Designing a minibinder for a GNAT family N-acetyltransferase

The binder covers a patch of helices, strands and loops on a GNAT family N-acetyltransferase from Rhodobacterales, where hydrophobic side chains lie among charged ones. The binder is helical and 76 residues long. All structures here, and every gain, loss or tie, are computed rather than measured.

Target sequence: MGQAGIQDQKPCDLSDLILRPYRSSDRRAGFDVYYDAVRNGAARAYTSEQRAAWAPADAFRPETPDQMLDMVAFVAEHPDCAGRIEGFMAMERNGHLDRAFVRPGWMGRGLAQNLYDLLLEWARGAGLTQLTTEASHLARPFFAKNGWQVVAPEIITRDGVEIERFRMSLAL

Starting binder: SKEERAKELLKVMEDLAEEAKKNEELKGQVEIMLEFFKNMMKSKKPSKYEKLFRNVLEDLVKEVAEYLKKLKKKKQ

Predicted complex (target, then binder):
Amino acid sequence: MGQAGIQDQKPCDLSDLILRPYRSSDRRAGFDVYYDAVRNGAARAYTSEQRAAWAPADAFRPETPDQMLDMVAFVAEHPDCAGRIEGFMAMERNGHLDRAFVRPGWMGRGLAQNLYDLLLEWARGAGLTQLTTEASHLARPFFAKNGWQVVAPEIITRDGVEIERFRMSLAL
Amino acid sequence: SKEERAKELLKVMEDLAEEAKKNEELKGQVEIMLEFFKNMMKSKKPSKYEKLFRNVLEDLVKEVAEYLKKLKKKKQ
């Protein structure tokens, strides 16, 4: 019921989103983006069983350390709803892009590209010579258009459910 | 100039960094943003994100300054 009010609001323009570094107070909002992107946004490429195994209803673990605080991580915050995140990306300092999620309503609208460009700028400035990731079926075309190459397909198992993804890399 | 402003902010953050890194919530962002700004200032091409990152650096300096202010108050 509370999400209906948010869903009724018109999205702002891409240029109105506030791009900034991740901070500890974003932990729940970042999880909400991940959950929405997997459960709702990945439906065209993964079964409901696969999406539930990927992002279980009880996946939020606030009692564990927040690993994103040690990553190069940027969020896109809604200009009119403080704390609401529309997308985020996180890369380990060694160049492994660990997370890349946008809410379904932002898919194909350039938000992922804006977040990625920030990570790429950091990586080039840091002198990294290679980036890596494990891309879903949905993310693979995004990385391909940015020059990434598939290294190998990969099947992982979560709660007995097999999920295909792709190891990808980019030479800098 | 804007470059002089950014250099000034970077020096302030460098002076505060050792104490700021003792705060686990600030440590990562201090390290990441210091590295980013140092590299951006060495770049041959200006970043289209320079204004965004300058604003981020200003906000981070404020957060670090408030943290250090609280530490002085507790020591007294």
């Amino acid at each position: 019921m509370g999400q209906a009010g948010i869903q009724d609001q018109k999205p702002c323009d891409l240029s109105d989103l506030i791009l900034r570094p991740y901070r500890s107070s974003d932990r729940r909002a970042g999880f909400d983006v991940y959950y929405d992107a997997v459960r709702n946004g990945a439906a065209r490429a993964y079964t409901s069983e696969q999406r539930a195994a990927w992002a279980p209803a009880d996946a939020f673990r606030p009692e564990t350390p927040d690993q994103m605080l040690d990553m190069v991580a940027f969020v896109a915050e809604h200009p009119d709803c403080a704390g609401r995140i529309e997308g985020f990306m996180a890369m380990e300092r060694n160049g492994h892009l660990d997370r890349a999620f946008v809410r379904p309503g932002w898919m194909g609208r350039g938000l992922a590209q804006n977040l990625y460009d920030l990570l790429l700028e950091w990586a080039r400035g840091a002198g990294l010579t290679q980036l890596t990731t494990e891309a879903s079926h949905l993310a693979r075309p995004f990385f391909a258009k940015n020059g990434w190459q598939v290294v190998a397909p990969e099947i992982i198992t979560r709660d007995g459910v097999e999920i295909e993804r792709f190891r990808m890399s980019l030479a800098l | 100039s804007k470059e002089e402003r950014a250099k000034e902010l970077l020096k302030v953050m460098e002076d505060l960094a050792e104490e700021a890194k003792k705060n686990e919530e600030l440590k990562g962002q201090v390290e990441i943003m210091l590295e980013f700004f140092k590299n951006m200032m060495k770049s041959k091409k200006p970043s289209k994100y320079e204004k965004l990152f300058r604003n981020v650096l200003e906000d981070l300096v404020k957060e670090v300054a408030e943290y250090l202010k609280k530490l002085k108050k507790k020591k007294q």

Each candidate edits the current lead, initially the starting binder, and is compared with it.

1. Problem: How do G28V, E35L, S47R and L52M fare together? Solution: The candidate scores below the current lead. The original residues touch target Arg93, Trp122, Glu121 and Leu19, respectively. The edited binder cannot be placed reliably, so its contacts are unknown and no single edit can be blamed.

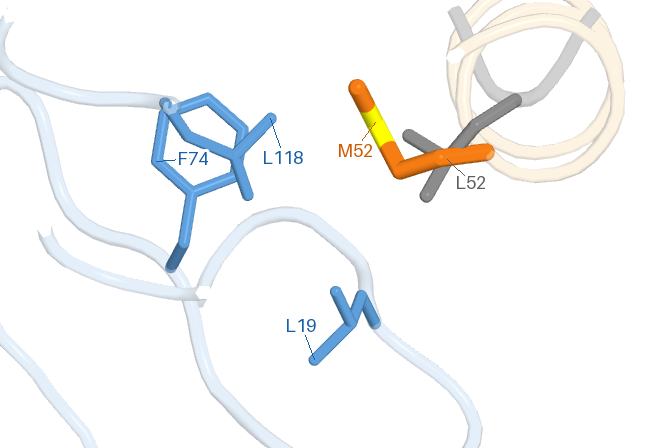
L52M near target Leu19, Phe74 and Leu118, with the old side chain gray, the new one orange and target residues blue. Only one of the repeated predictions is pictured each time, with dashes for its possible hydrogen bonds; some don't hold up in repeat predictions, and the text doesn't count them.

2. Problem: What comes of G28D, Q29H, E31L and E35Q, all in helix 2? Solution: They are predicted to diminish binding greatly. No dependable pose emerges. E31L removes the charge that pairs with target Arg93, a possible cost, though the other edits also alter residues touching the target.

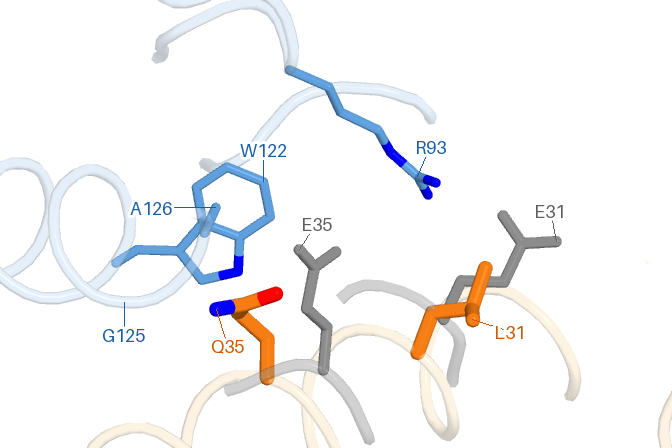
E35Q and E31L, overlaid on the earlier pose, near target Arg93 and Trp122.

3. Problem: What does L52M do alone in helix 3? Solution: It scores about level with the current lead and is not kept. Leucine touches target Leu19, while the longer, flexible methionine also reaches Phe74 and Leu118. Extra reach alone is apparently not enough.

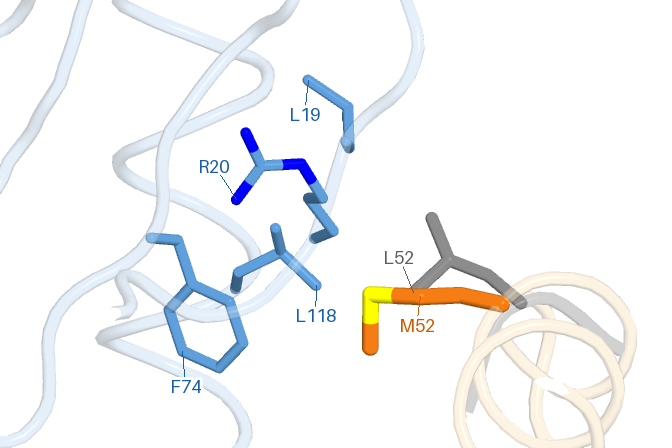
L52M beside target Leu19, Arg20, Phe74 and Leu118.

4. Problem: How does F53Y, next along the helix, compare? Solution: Predicted binding is essentially unchanged, so the edit is dropped. Both rings rest against target Phe74 and Leu118. Tyrosine adds a hydrogen bond to the Leu118 backbone, which may only repay the cost of taking its hydroxyl out of water.

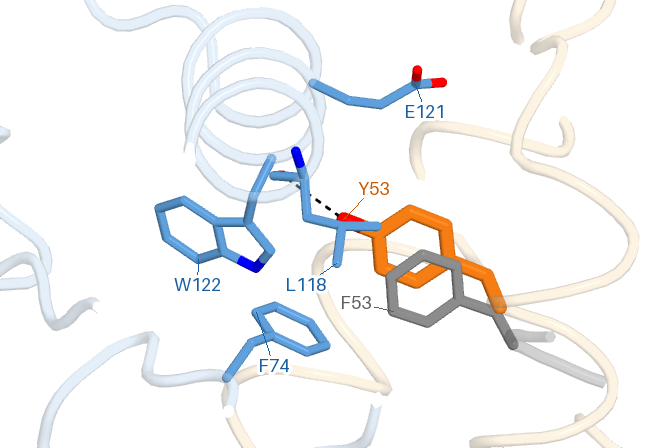
F53Y with target Phe74, Leu118, Glu121 and Trp122.

5. Problem: What is the effect of L52F? Solution: It is predicted to boost binding and becomes the current lead. Phenylalanine keeps the contact with target Leu19 and extends to Arg20, Phe74 and Leu118. Its broad, rigid ring probably fills this largely hydrophobic site better than leucine or methionine. Binder Lys51 and Asn55 also gain hydrogen bonds to the target backbone, although binder Glu31 loses its salt bridge to target Arg93.

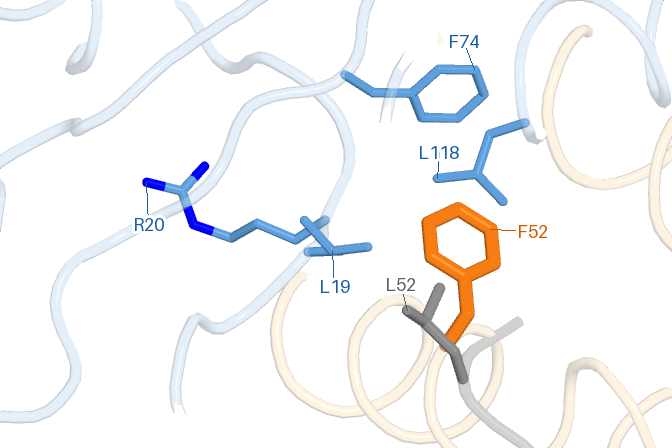
L52F among target Leu19, Arg20, Phe74 and Leu118.

6. Problem: Where do I32R, K45R, K51R and E63I leave the design? Solution: It scores far below the current lead. In helix 2, Ile32 lies against target Met71, Val72, Arg93 and Trp122, whereas arginine meets only Leu69, perhaps repelled by Arg93. The edits at 45 and 63 give up salt bridges to target Glu121 and Arg23, while Arg51 preserves the bond to the target's Ser15 backbone. Any of these losses could contribute.

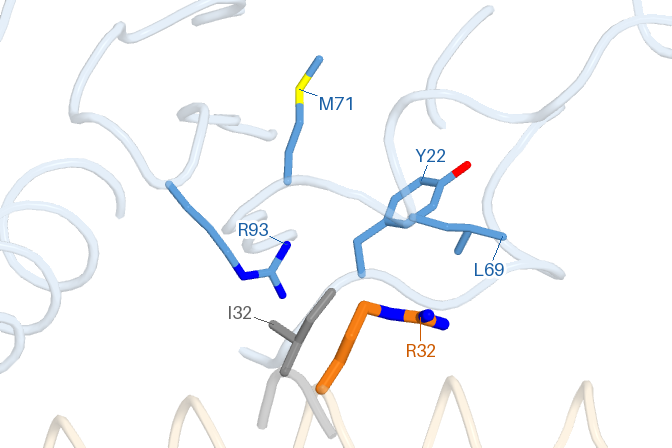
I32R, with the old binder overlaid on the new pose, near target Tyr22, Leu69, Met71 and Arg93.

7. Problem: What follows from N39L in helix 2? Solution: The edit is predicted to diminish binding. Asparagine hydrogen-bonds to the backbone of target Gly125. Leucine still touches Gly125 and adds Trp122, but its side chain cannot make that bond, suggesting that a polar group is worth more here than extra packing.

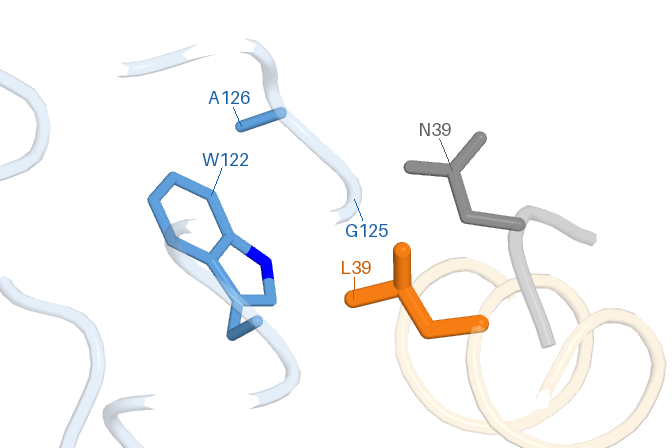
N39L beside target Trp122, Gly125 and Ala126.

8. Problem: How does V56T in helix 3 perform? Solution: It scores above the current lead and replaces it. Valine and the similarly shaped, more polar threonine both sit against target Pro21, so the local contact does not explain the gain. Farther away, binder Glu25 picks up contacts with target Arg23 and Ser24, while some others lapse.

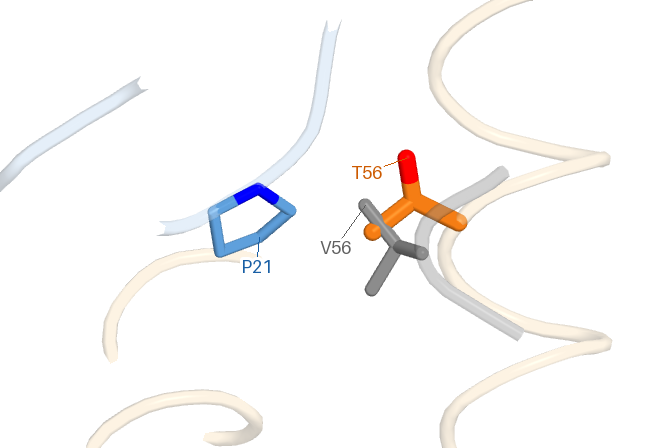
V56T next to target Pro21.

9. Problem: What happens with E25Q and F36Y in helix 2? Solution: The pair scores below the current lead. The binder shifts, and Gln25 retains target Leu69 but loses glutamate's contacts with Arg23 and Ser24. Tyr36 gains a hydrogen bond to target Glu121 and touches Gly125, but leaves Leu118. Either edit could be responsible.

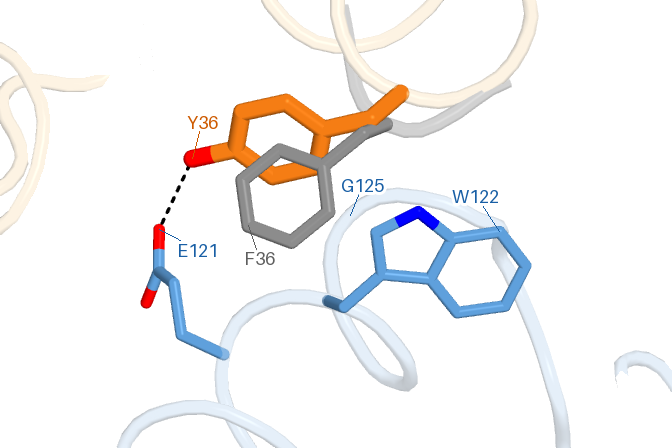
F36Y, with the old binder overlaid on the new pose, near target Glu121, Trp122 and Gly125.

10. Problem: What do K7D, Q29K, I32E and D59S do together? Solution: They are predicted to boost binding, and all enter the current lead. In a shifted pose, Glu32 trades isoleucine's packing on target Val72 and Phe74 for a salt bridge to Arg93, still touching Trp122. Lys29 bonds to the target's Tyr22 backbone, where glutamine rested on Pro21. Ser59 hydrogen-bonds to target Arg23, where aspartate had no stable partner. Position 7 makes no lasting contact. The charge pairing is plausibly helpful, but the credit cannot be divided.

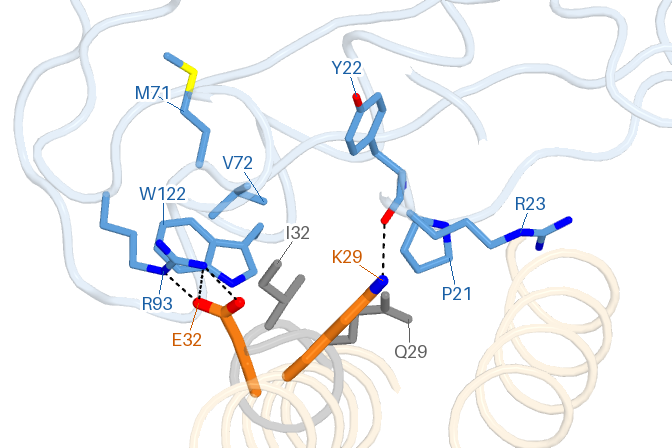
I32E and Q29K with target Pro21, Tyr22, Arg93 and Trp122.

11. Problem: How does the set K29A, F36L, K51A and F52V compare? Solution: Predicted binding is greatly diminished. The binder has no trustworthy placement. The alanines remove lysines that bond to the target backbone at Tyr22 and Ser15, and both rings touching target Phe74 give way to smaller groups, probably leaving that surface poorly covered.

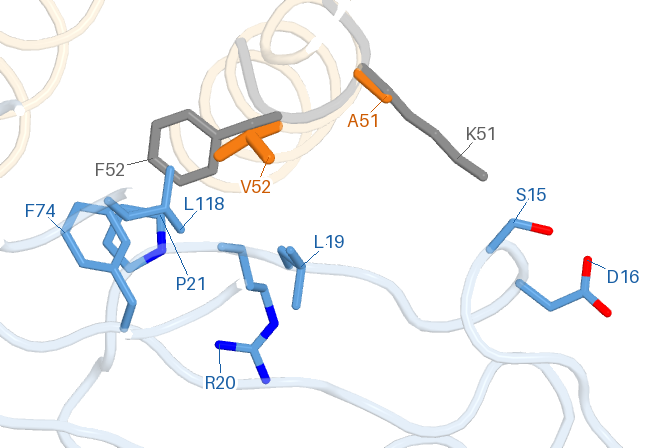
F52V and K51A near target Ser15, Leu19, Phe74 and Leu118.

12. Problem: What results from K29R, E32K, K48A and F52K? Solution: This candidate scores far below the current lead. Its pose is uncertain, so any explanation is tentative. E32K reverses the charge facing target Arg93, K48A removes the partner of target Asp117, and F52K puts a charge where a ring covers hydrophobic surface.

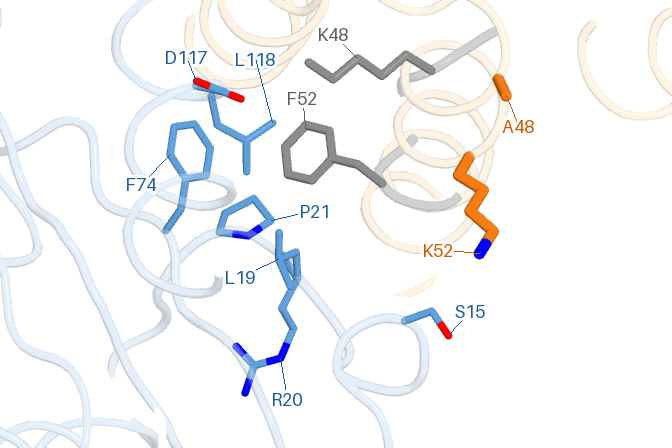
F52K and K48A, overlaid on the earlier pose, near target Leu19, Phe74, Asp117 and Leu118.

13. Problem: What about K22D, K29H, E63Q and L71E? Solution: The candidate roughly ties with the current lead, which stays. Binder positions 22 and 71 have no persistent target contact either way, and Gln63 rests on target Arg23 as glutamate does. His29 loses the bond to the target's Tyr22 backbone, suggesting that this bond is dispensable.

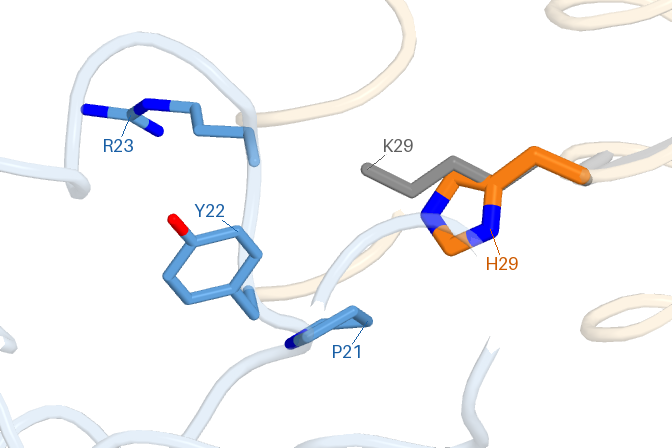
K29H near target Pro21, Tyr22 and Arg23.

14. Problem: What does S59D, restoring the original helix 3 residue, do? Solution: It is predicted to diminish binding sharply. Aspartate replaces serine's hydrogen bond to target Arg23 with salt bridges to Arg20 and Arg23. However, binder Lys29, Glu32 and Met33 lose contacts with target Tyr22, Trp122 and Phe74, respectively. The new pairing may come at the expense of helix 2's fit.

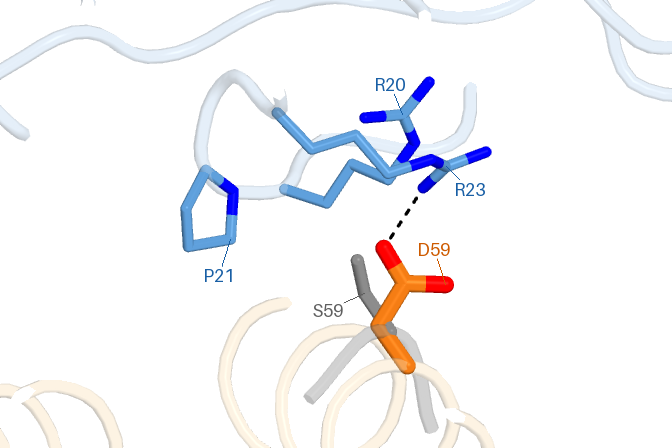
S59D with target Arg20, Pro21 and Arg23.

15. Problem: How does L60Y in helix 3 fare? Solution: It scores far below the current lead. Leucine has no regular target contact, and tyrosine only grazes target Pro21. Binder Lys29 and Lys48 lose their links to target Tyr22 and Asp117, so the bulky ring may disturb how the helices sit.

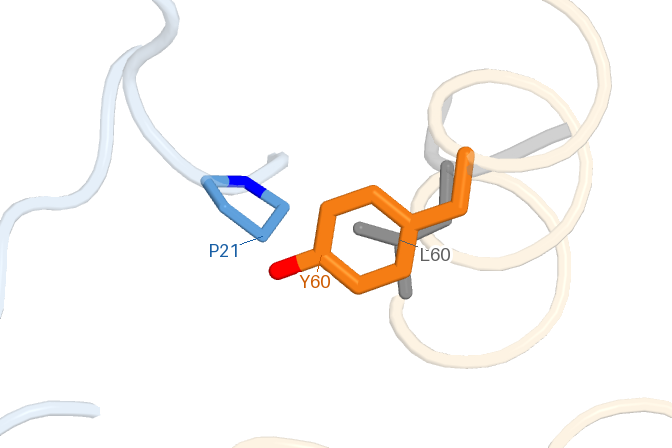
L60Y near target Pro21.

16. Problem: What is the outcome of L10I in helix 1 with S47E in helix 3? Solution: The pair scores above the current lead and is carried forward. Neither position holds a steady target contact before or after, and binder Glu32 stops packing against target Trp122. The contacts leave this gain unexplained.

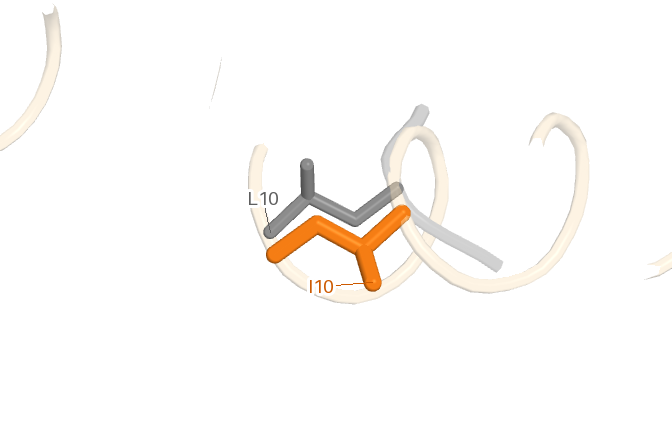
L10I, with no target residue close enough to draw.

17. Problem: What does L60Y do in this updated design? Solution: Once more, it is predicted to diminish binding greatly. Tyrosine again merely brushes target Pro21, and binder Lys29 loses its bond to target Tyr22. The Asp117 salt bridge survives this time, so breaking it is unlikely to be the shared cause.

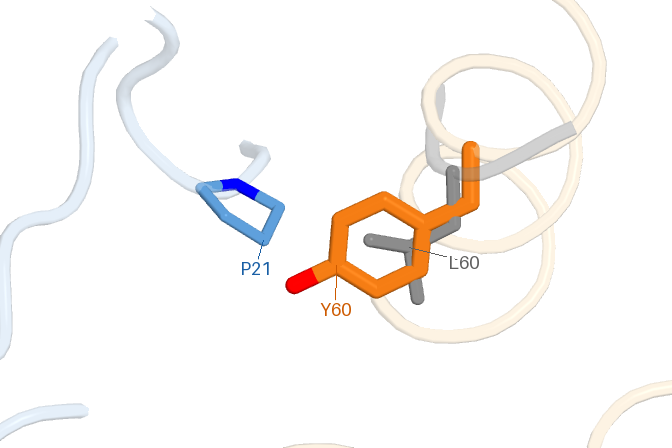
L60Y beside target Pro21.

The best design is candidate 16, which carries K7D, L10I, Q29K, I32E, S47E, L52F, V56T and D59S. It scores far above the starting binder and has a confidently predicted interface.

Final binder: SKEERADELIKVMEDLAEEAKKNEELKGKVEEMLEFFKNMMKSKKPEKYEKFFRNTLESLVKEVAEYLKKLKKKKQ

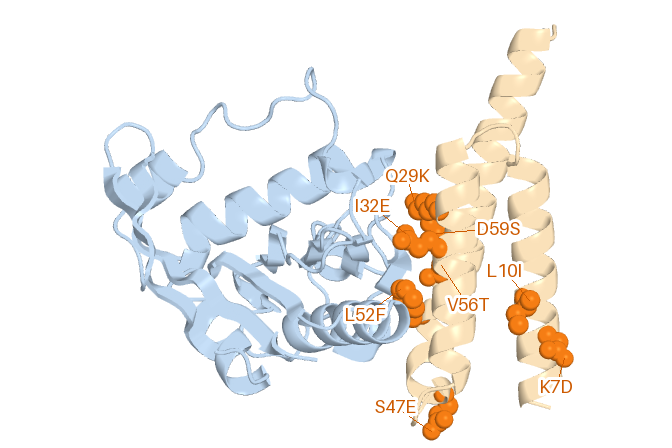
The final complex, with the target pale blue, the binder pale orange and side chains that differ from the start as orange spheres.

The predictions favor a hydrophobic center built from binder helices 2 and 3. Phenylalanine at 52, covering target Leu19, Arg20, Phe74 and Leu118, has direct support from a single edit. Binder Met33, Phe36 and Tyr49 extend the packing over target Pro21, Phe74, Leu118, Glu121 and Trp122, though none is tested alone.

Around that center, the predictions favor polar side chains: asparagine at 39 for the target's Gly125 backbone, threonine at 56 against Pro21, and serine at 59 for Arg23. Binder Glu32 and Lys48 complement target Arg93 and Asp117, although their individual value is unproven.

The single edits argue against leucine at 39, aspartate at 59 and tyrosine at 60. Grouped edits caution, less firmly, against a positive charge at 32 and a small or charged residue at 52. An added hydrogen bond or salt bridge is no assurance of better predicted binding, especially when contacts elsewhere are lost.